# Reading the interface of a minibinder against a plant trafficking protein

We start with a helical minibinder of 92 residues, which lays its first and third helices against a trafficking protein particle complex subunit from flowering plants (Mesangiospermae). No experiment stands behind what follows: the structures and the binding outcomes are all predictions.

Here is the target: MIVCIAVVGHQNNPLYIQSFTEADDALKLHHIVHCSLDVVDERVNNPKKSGPMLNETFLGLLYPTENYKVYGYLTNTKVKFILVTTDLDVRDADVRNFFRRFHSAYLDAVSNPFHVPGKKITSKTFAERVTNIVKSVSFHTTG

And here is the starting design: SREVRERGKKVLKILRGFFDEDIEWESKRFGPLIRSKRRREEMRRGMLAGQEYLLEEYKERILRGEVNDDLYFDLLYDVRKARMAVIKKYLQ

Folding the sequences together gives this model.
Amino acid sequence: MIVCIAVVGHQNNPLYIQSFTEADDALKLHHIVHCSLDVVDERVNNPKKSGPMLNETFLGLLYPTENYKVYGYLTNTKVKFILVTTDLDVRDADVRNFFRRFHSAYLDAVSNPFHVPGKKITSKTFAERVTNIVKSVSFHTTG
Amino acid sequence: SREVRERGKKVLKILRGFFDEDIEWESKRFGPLIRSKRRREEMRRGMLAGQEYLLEEYKERILRGEVNDDLYFDLLYDVRKARMAVIKKYLQ
């Protein structure tokens, strides 16, 4: 089950975050998202990589926790998407498909002429699309 | 109300626990790069001072129950930013 999705700017500034759990658990998920940014920064800024990041990329599993898997995606503009799931058996292909759909929704939201570049995403349509995408994938269990 | 205030106190305690753990982690990560024990202690105190200042800034909103995902994310971002600024100061 997807429990949190976040959009974080190039300077690690928050642009969007939504949790799908109780308030006490939401605080832990927000902390997990912030901790994952260090992992993303290390992968992006590692001078030993075989070349620069060329385009948007699926970062894969950033790290497992006891109860969560944390996945990352980097856009070509260096915006980060962070996904947290309780589904410990989720397939990478399903996570890639989520990020593809989420990235499309993100692009529509930031292409709106009323959206201020670099500012938080306040689009109600975006929030509704994100909720619908999450609902469409949130029941995956191994079996 | 009393119930709301007690919930806010629980949230503040949880947040302080997370931030204290983060200071311990960053101290282990960057401490070996700082040869002076005195300067390592100064860095730790600086990180704690920034954390406590920011917790105090958000305290009343949390205690009044004016909490949402954006408030938590902004607080976490601000605390992380302040901590990294202190670390950079002591690594120079």
């Amino acid at each position: 089950m997807i429990v949190c999705i976040a959009v974080v700017g190039h300077q690690n500034n928050p642009l969007y975050i939504q949790s799908f759990t109780e308030a006490d658990d939401a605080l832990k998920l927000h902390h997990i998202v912030h901790c994952s940014l260090d992992v993303v920064d290390e992968r992006v800024n590692n001078p030993k990589k075989s070349g620069p990041m060329l385009n948007e990329t699926f970062l894969g599993l950033l790290y497992p926790t006891e109860n969560y898997k944390v996945y990352g995606y980097l856009t070509n503009t260096k915006v980060k998407f962070i996904l947290v799931t309780t589904d410990l058996d989720v397939r990478d292909a399903d996570v890639r498909n989520f990020f593809r759909r989420f990235h499309s929704a993100y692009l529509d939201a930031v292409s709106n002429p009323f959206h201020v570049p670099g500012k938080k995403i306040t689009s109600k349509t975006f929030a509704e699309r994100v909720t619908n995408i999450v609902k469409s994938v949130s029941f995956h269990t191994t079996g | 109300s009393r119930e709301v205030r007690e919930r806010g106190k629980k949230v503040l305690k949880i947040l302080r626990g997370f931030f204290d753990e983060d200071i311990e982690w960053e101290s282990k990560r960057f401490g070996p790069l700082i040869r002076s024990k005195r300067r390592r202690e100064e860095m730790r105190r600086g990180m704690l001072a920034g954390q406590e200042y920011l917790l105090e800034e958000y305290k009343e909103r949390i205690l009044r129950g004016e909490v949402n995902d954006d408030l938590y994310f902004d607080l976490l971002y601000d605390v992380r930013k302040a901590r990294m600024a202190v670390i950079k100061k002591y690594l120079q």

Most of the site lies along one target helix. From the binder's first helix, Ile14, Leu15 and Phe18 gather around target Leu27, while Asp22 and Arg29 find polar partners further along. From its third helix, Tyr72, Phe73 and Leu76 cover a patch that includes target His30, His31 and His34, and binder Arg80 reaches the target's Asp38 and Asp41.

Each design carries substitutions in the best binder so far, which we will call the template, and is compared with it.

## 1. F18Y+R80S

This pair is predicted to leave binding about the same, so the template stays. Tyr18 covers target Leu27, Lys28 and His31, just as phenylalanine does. Ser80 gives up the salt bridges to target Asp38 and Asp41, but touches and hydrogen-bonds to His34. Gains may offset losses here, though we cannot separate the two substitutions.

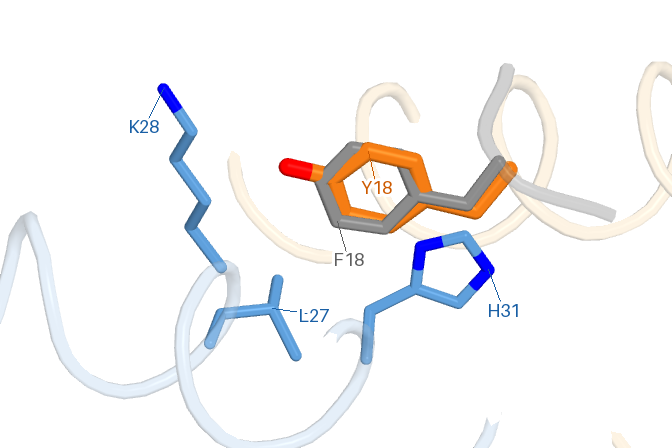
F18Y beside target Leu27, Lys28 and His31, with the old side chain in gray, the new one in orange and the target's residues in blue. Throughout, dashed lines are the polar contacts of just the one model drawn; some don't hold up in repeat predictions, and the text doesn't count them.

## 2. F18N

Asparagine at position 18 is predicted to weaken binding. The template's ring lies across target Leu27, Lys28 and His31, and without it the binder has no reliable placement. A small polar amide is probably a poor cover for that surface.

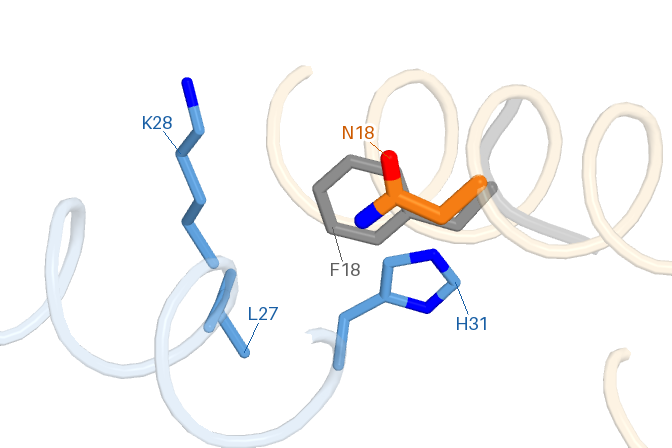
F18N with target Leu27, Lys28 and His31.

## 3. D22I+Y72N

The predicted effect of these substitutions is negative. In the template, Asp22 hydrogen-bonds to target His31, and Tyr72 rests against target Leu27 and His30. Isoleucine's side chain cannot make that bond, and asparagine offers less nonpolar surface. Either could explain why no clear binding arrangement emerges.

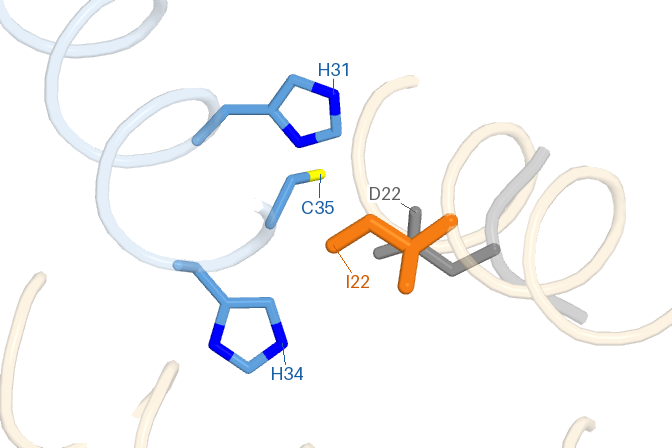
D22I near target His31, His34 and Cys35.

## 4. R29K+L76P

This design is less likely to bind, by the model, and its position on the target is uncertain. Lysine keeps the charge that Arg29 brings to target Glu42. Proline is the likelier problem: it removes the leucine lying against target His30, His31 and His34, and it tends to break helices.

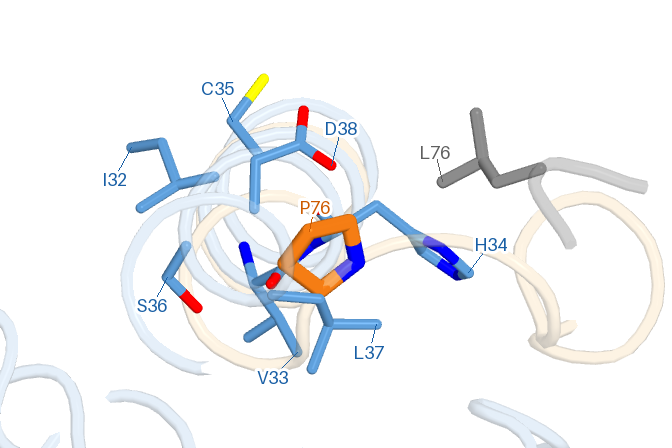
L76P, with the variant laid onto the template's pose, beside the target stretch from Ile32 to Asp38.

## 5. D70N

This substitution is predicted to be harmless, with no gain to carry forward. Aspartate and asparagine both only graze target Lys120, which may be why the charge matters little. Elsewhere, binder Phe73 picks up target Tyr16, and binder Arg80 loses its salt bridge to target Asp41.

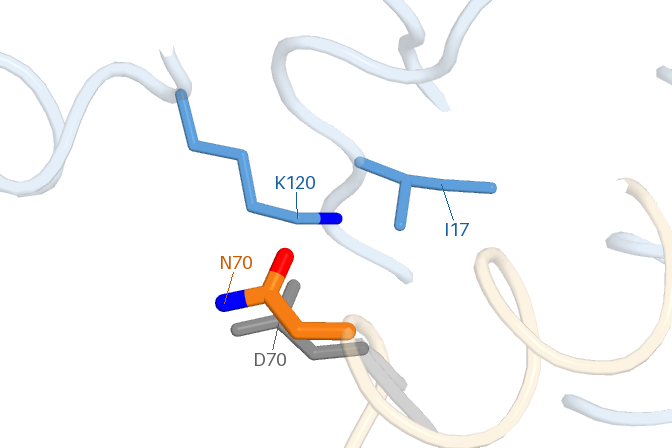
D70N with target Ile17 and Lys120.

## 6. L15H+R29H

With these two histidines, the design is predicted to bind more weakly. The template sets Leu15 against target Leu27 and pairs Arg29 with target Glu42. Histidine is more polar than leucine and, unlike arginine, mostly uncharged, so it may serve poorly in both roles. We have no dependable complex in which to check.

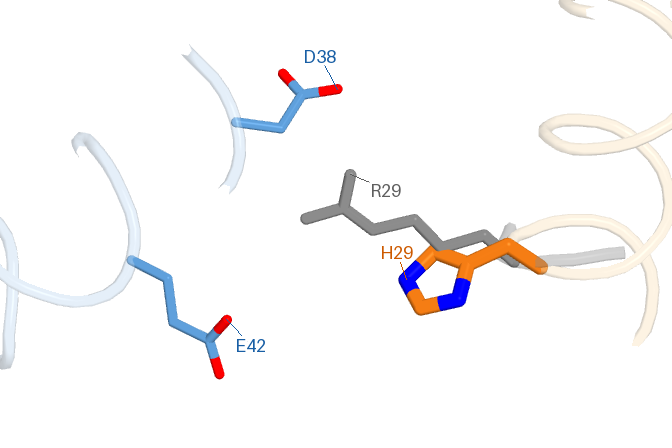
R29H near target Asp38 and Glu42.

## 7. D22L+R80H

Together these substitutions are predicted to be harmful, and the binder finds no settled position. Leucine cannot reproduce the hydrogen bond from Asp22 to target His31. Histidine lacks the reach and steady charge that let Arg80 pair with target Asp38 and Asp41. Both losses may contribute.

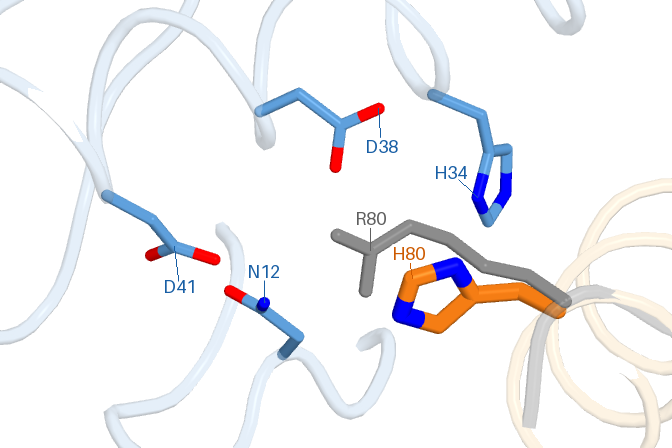
R80H, with the variant superimposed on the template's pose, among target Asn12, His34, Asp38 and Asp41.

## 8. V11L+L15E

Here the predicted effect is negative. In the template, Val11 only brushes target Leu27, while Leu15 sits against it. Glutamate would bring a charge to that nonpolar contact, plausibly at a cost. But the new contacts cannot be read with confidence, and the share due to Leu11 is unknown.

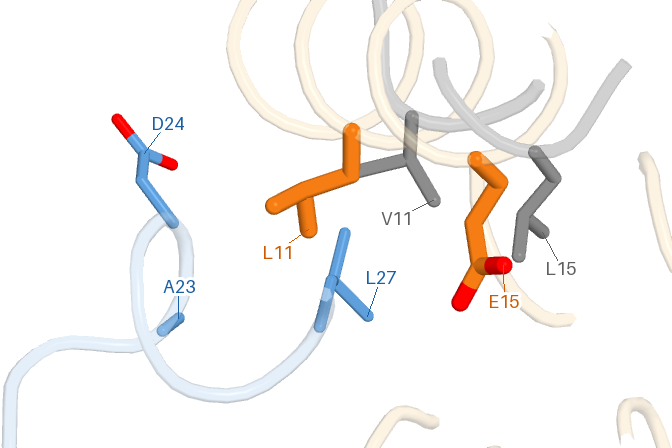
V11L+L15E beside target Ala23, Asp24 and Leu27.

## 9. D22Q+F73Q

The two glutamines are predicted to weaken binding, leaving no convincing fit. Phe73 occupies a largely nonpolar patch formed by target Val8, Pro14, Ile17, Val33 and His34, where a polar amide may be unwelcome. Replacing Asp22 could also disturb its hydrogen bond to target His31.

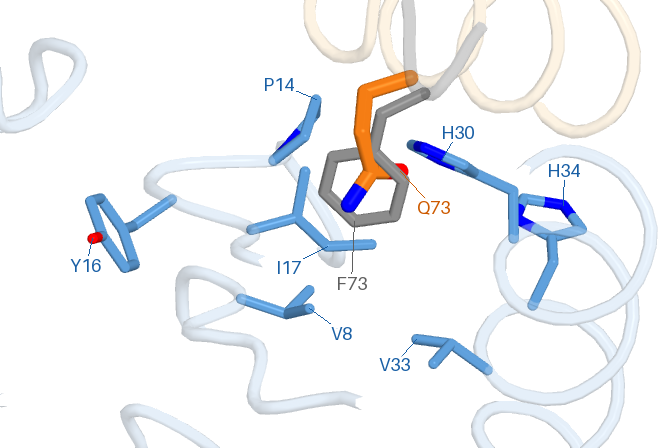
F73Q among target residues including Val8, Pro14, Ile17, Val33 and His34.

## 10. D69P

Proline at position 69 is predicted to be neutral, and we keep the template. Asp69 hydrogen-bonds to target Ser19 and His30, whereas Pro69 merely skims target Ile17 and His30. Binder Tyr72 also loses its contact with that histidine. The contacts do not explain why these losses cost so little.

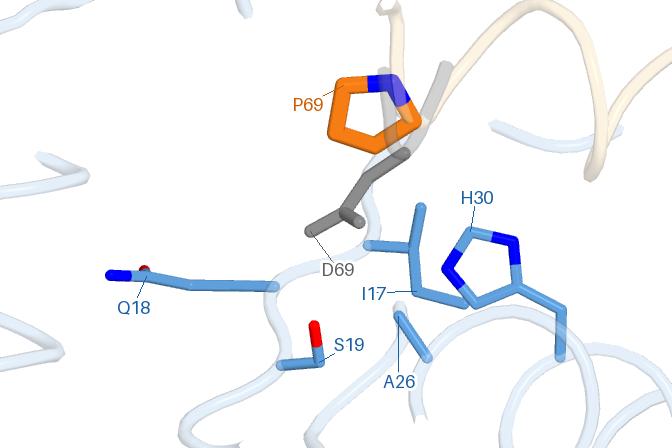
D69P with target Ile17, Gln18, Ser19, Ala26 and His30.

## 11. L76F

This substitution is predicted to strengthen binding greatly, and the design becomes our template. Phe76 meets the same target residues as leucine: His30, His31 and His34. A broad aromatic face probably fits their rings better. The surroundings adjust too: binder Val11 now rests on target Leu27, binder Trp25 meets target Asp38, and binder Phe73 trades target Val33 for His30.

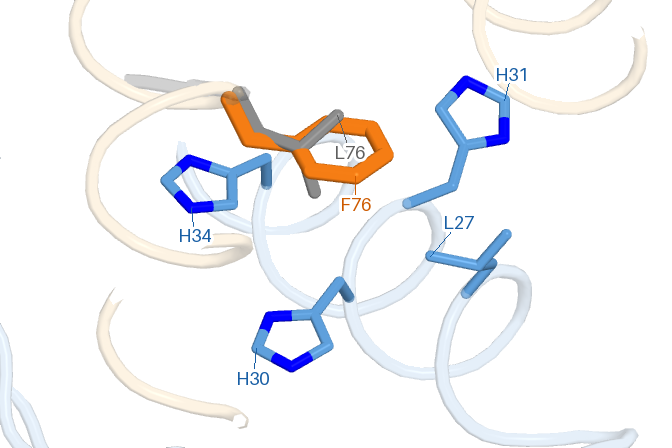
L76F beside target Leu27, His30, His31 and His34.

## 12. F76H

With histidine here, the design is predicted to bind far more weakly. His76 still touches target His30, His31 and His34, although binder Trp25 loses target Asp38 and binder Phe73 loses target His30. A ring alone, then, seems insufficient. The site appears to prefer the larger, nonpolar ring of phenylalanine.

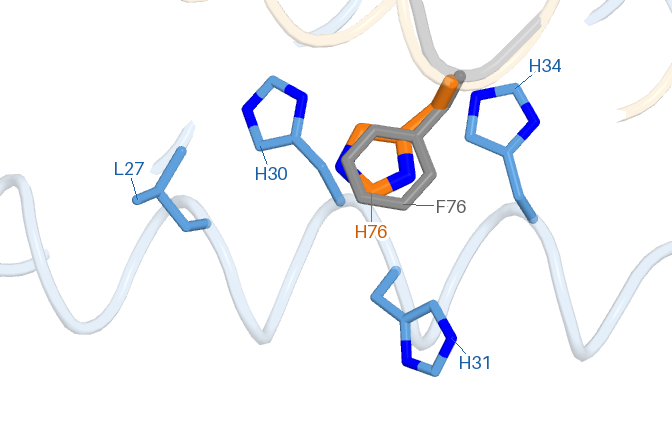
F76H with target Leu27, His30, His31 and His34.

## 13. R80Q

Glutamine at position 80 is predicted to be harmful. The template's salt bridge to target Asp38 gives way to packing and a hydrogen bond with target His34, which binder Phe73 no longer contacts. Lost charge pairing may contribute. Remember, though, that serine makes a similar trade in design 1 at no net cost, alongside F18Y and on the earlier template, so context or side-chain size may matter too.

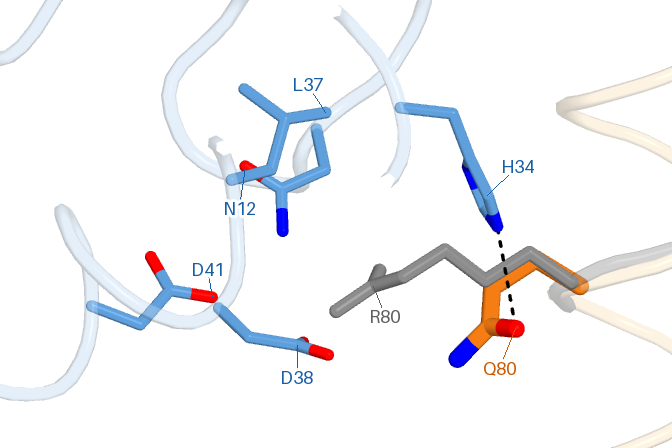
R80Q among target Asn12, His34, Leu37, Asp38 and Asp41.

## 14. R7K

Predicted binding is essentially unchanged by this substitution, so the template stands. Arg7 makes only glancing contact with target Asp24, and Lys7 has no lasting partner on the target. That is consistent with exchanging one positive side chain for another at the rim of an interface.

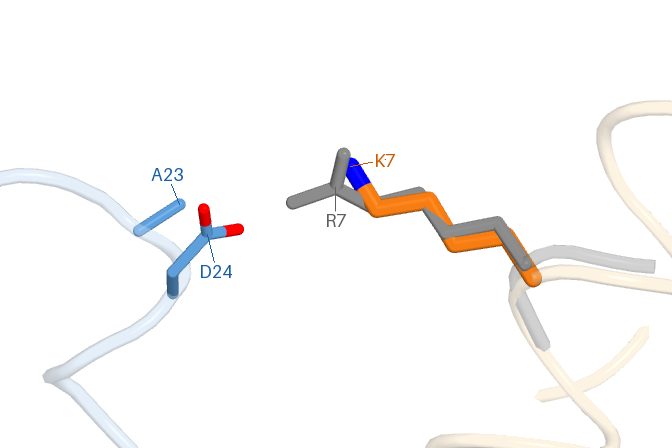
R7K near target Ala23 and Asp24.

## 15. F76S

Serine at position 76 makes the design much less likely to bind, by the model. With the ring gone from target His30, His31 and His34, the binder can no longer be placed reliably. Serine is presumably too small and too polar to cover that patch.

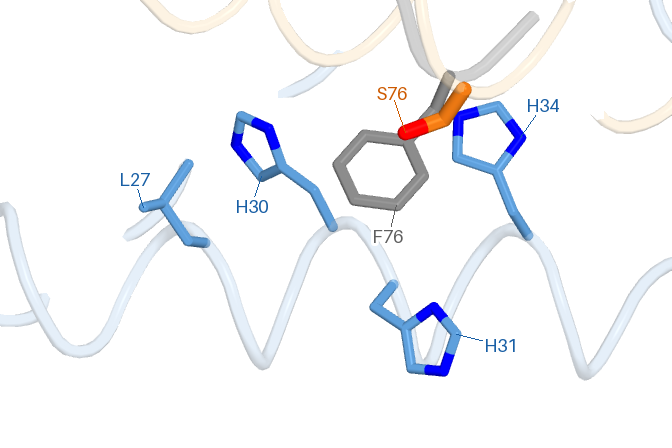
F76S beside target Leu27, His30, His31 and His34.

## 16. F18L

The predicted effect of leucine here is negative. It keeps target Leu27 and His31 but misses Lys28. Binder Asp22 gains packing against target His31, while binder Trp25 loses target Asp38. Taken with the tyrosine and asparagine designs, this suggests that position 18 benefits from the span of an aromatic ring.

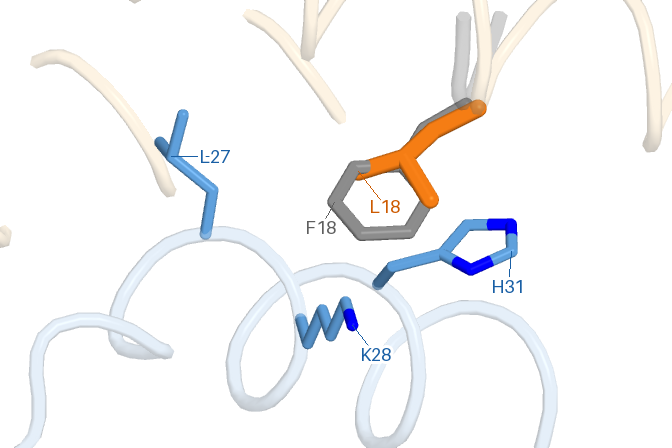
F18L with target Leu27, Lys28 and His31.

## 17. F73Y

Adding a hydroxyl to this ring is predicted to weaken binding. Tyr73 retains target Pro14, Ile17 and His34 and gains Val8, but loses Tyr16 and His30. The contact between binder Trp25 and target Asp38 also disappears. Perhaps this mostly nonpolar recess has trouble accommodating a longer side chain with a polar tip.

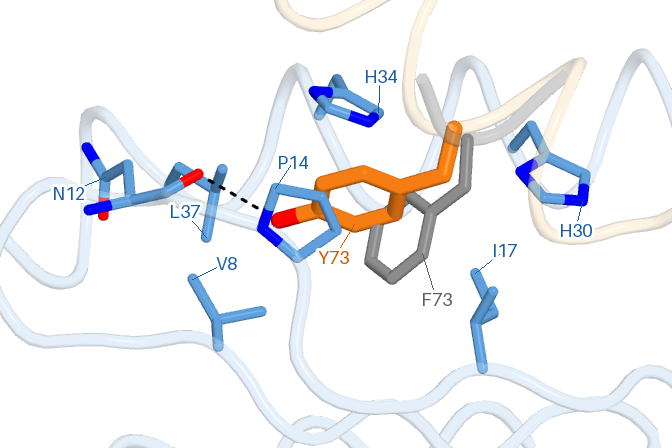
F73Y among target residues including Val8, Pro14, Ile17, His30 and His34.

## 18. W25R+Y72L

This design is predicted to bind more tightly, and both substitutions join Phe76 in the template. Leu72 keeps tyrosine's contacts with target Leu27 and His30 and adds Ala26. Where Trp25 leans on target Asp38, Arg25 only skirts that residue and target Cys35. Leucine may fit more snugly, or a positive charge may suit the acidic surroundings, but neither substitution is tested alone.

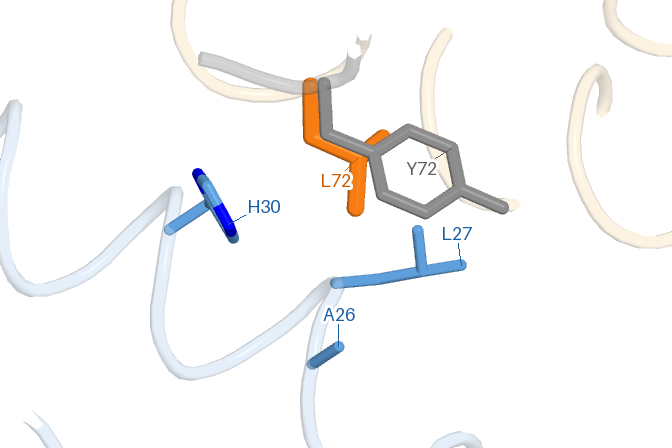
Y72L beside target Ala26, Leu27 and His30.

## 19. F73A

Alanine at position 73 is predicted to be helpful, and we keep it. It retains target Pro14 and Ile17 while giving up Val8, Tyr16, His30 and His34. Meanwhile, binder Asp69 gains packing against target Gln18, Ser19 and His30. One reading is that removing the bulky ring lets this part of the binder's helix settle closer.

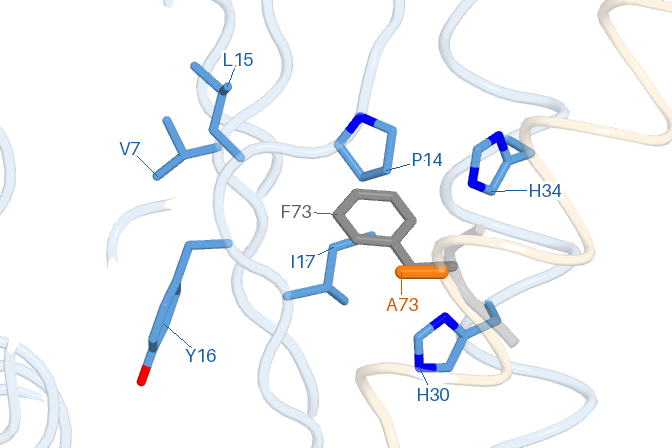
F73A with target residues including Pro14, Tyr16, Ile17, His30 and His34.

## What this target wants from a binder

The best design overall carries W25R+Y72L+F73A+L76F. Its interface is modelled with confidence, and it is predicted to bind far more tightly than the start.

Here is its sequence: SREVRERGKKVLKILRGFFDEDIERESKRFGPLIRSKRRREEMRRGMLAGQEYLLEEYKERILRGEVNDDLLADLFYDVRKARMAVIKKYLQ

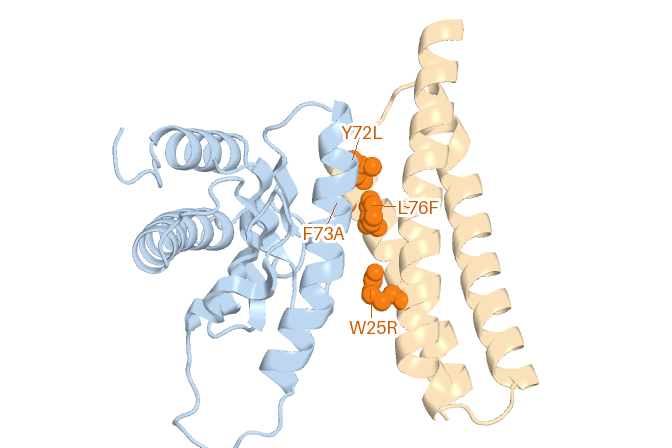
The whole final complex, with the target in pale blue, the binder in pale orange and the side chains that differ from the start as orange spheres.

The predictions favor two aromatic anchors on the binder. Phe76 lies against target His30, His31 and His34, where leucine, histidine and serine all fare much worse. Phe18 spans target Leu27, Lys28 and His31. Tyrosine appears tolerable there, while leucine and asparagine are disfavored.

Beside Phe76, the predictions favor smaller nonpolar side chains: alanine at 73 and leucine at 72, the latter tested only with Arg25. As alanine shows, touching more of the target does not always mean tighter predicted binding.

Around this core, the binder keeps Asp22 facing target His31, Arg29 facing target Glu42, and Arg80 facing target Asp38 and Asp41. Only Arg80 is tested alone, and it is preferred over glutamine. Binder positions 7, 69 and 70 tolerate the substitutions tried.

Above all, the predictions argue against shrinking either anchor or swapping it for a small polar residue. They also disfavor tyrosine at 73 and, with less certainty because the evidence comes from paired substitutions, glutamine at 73, polar residues at 15 and proline at 76.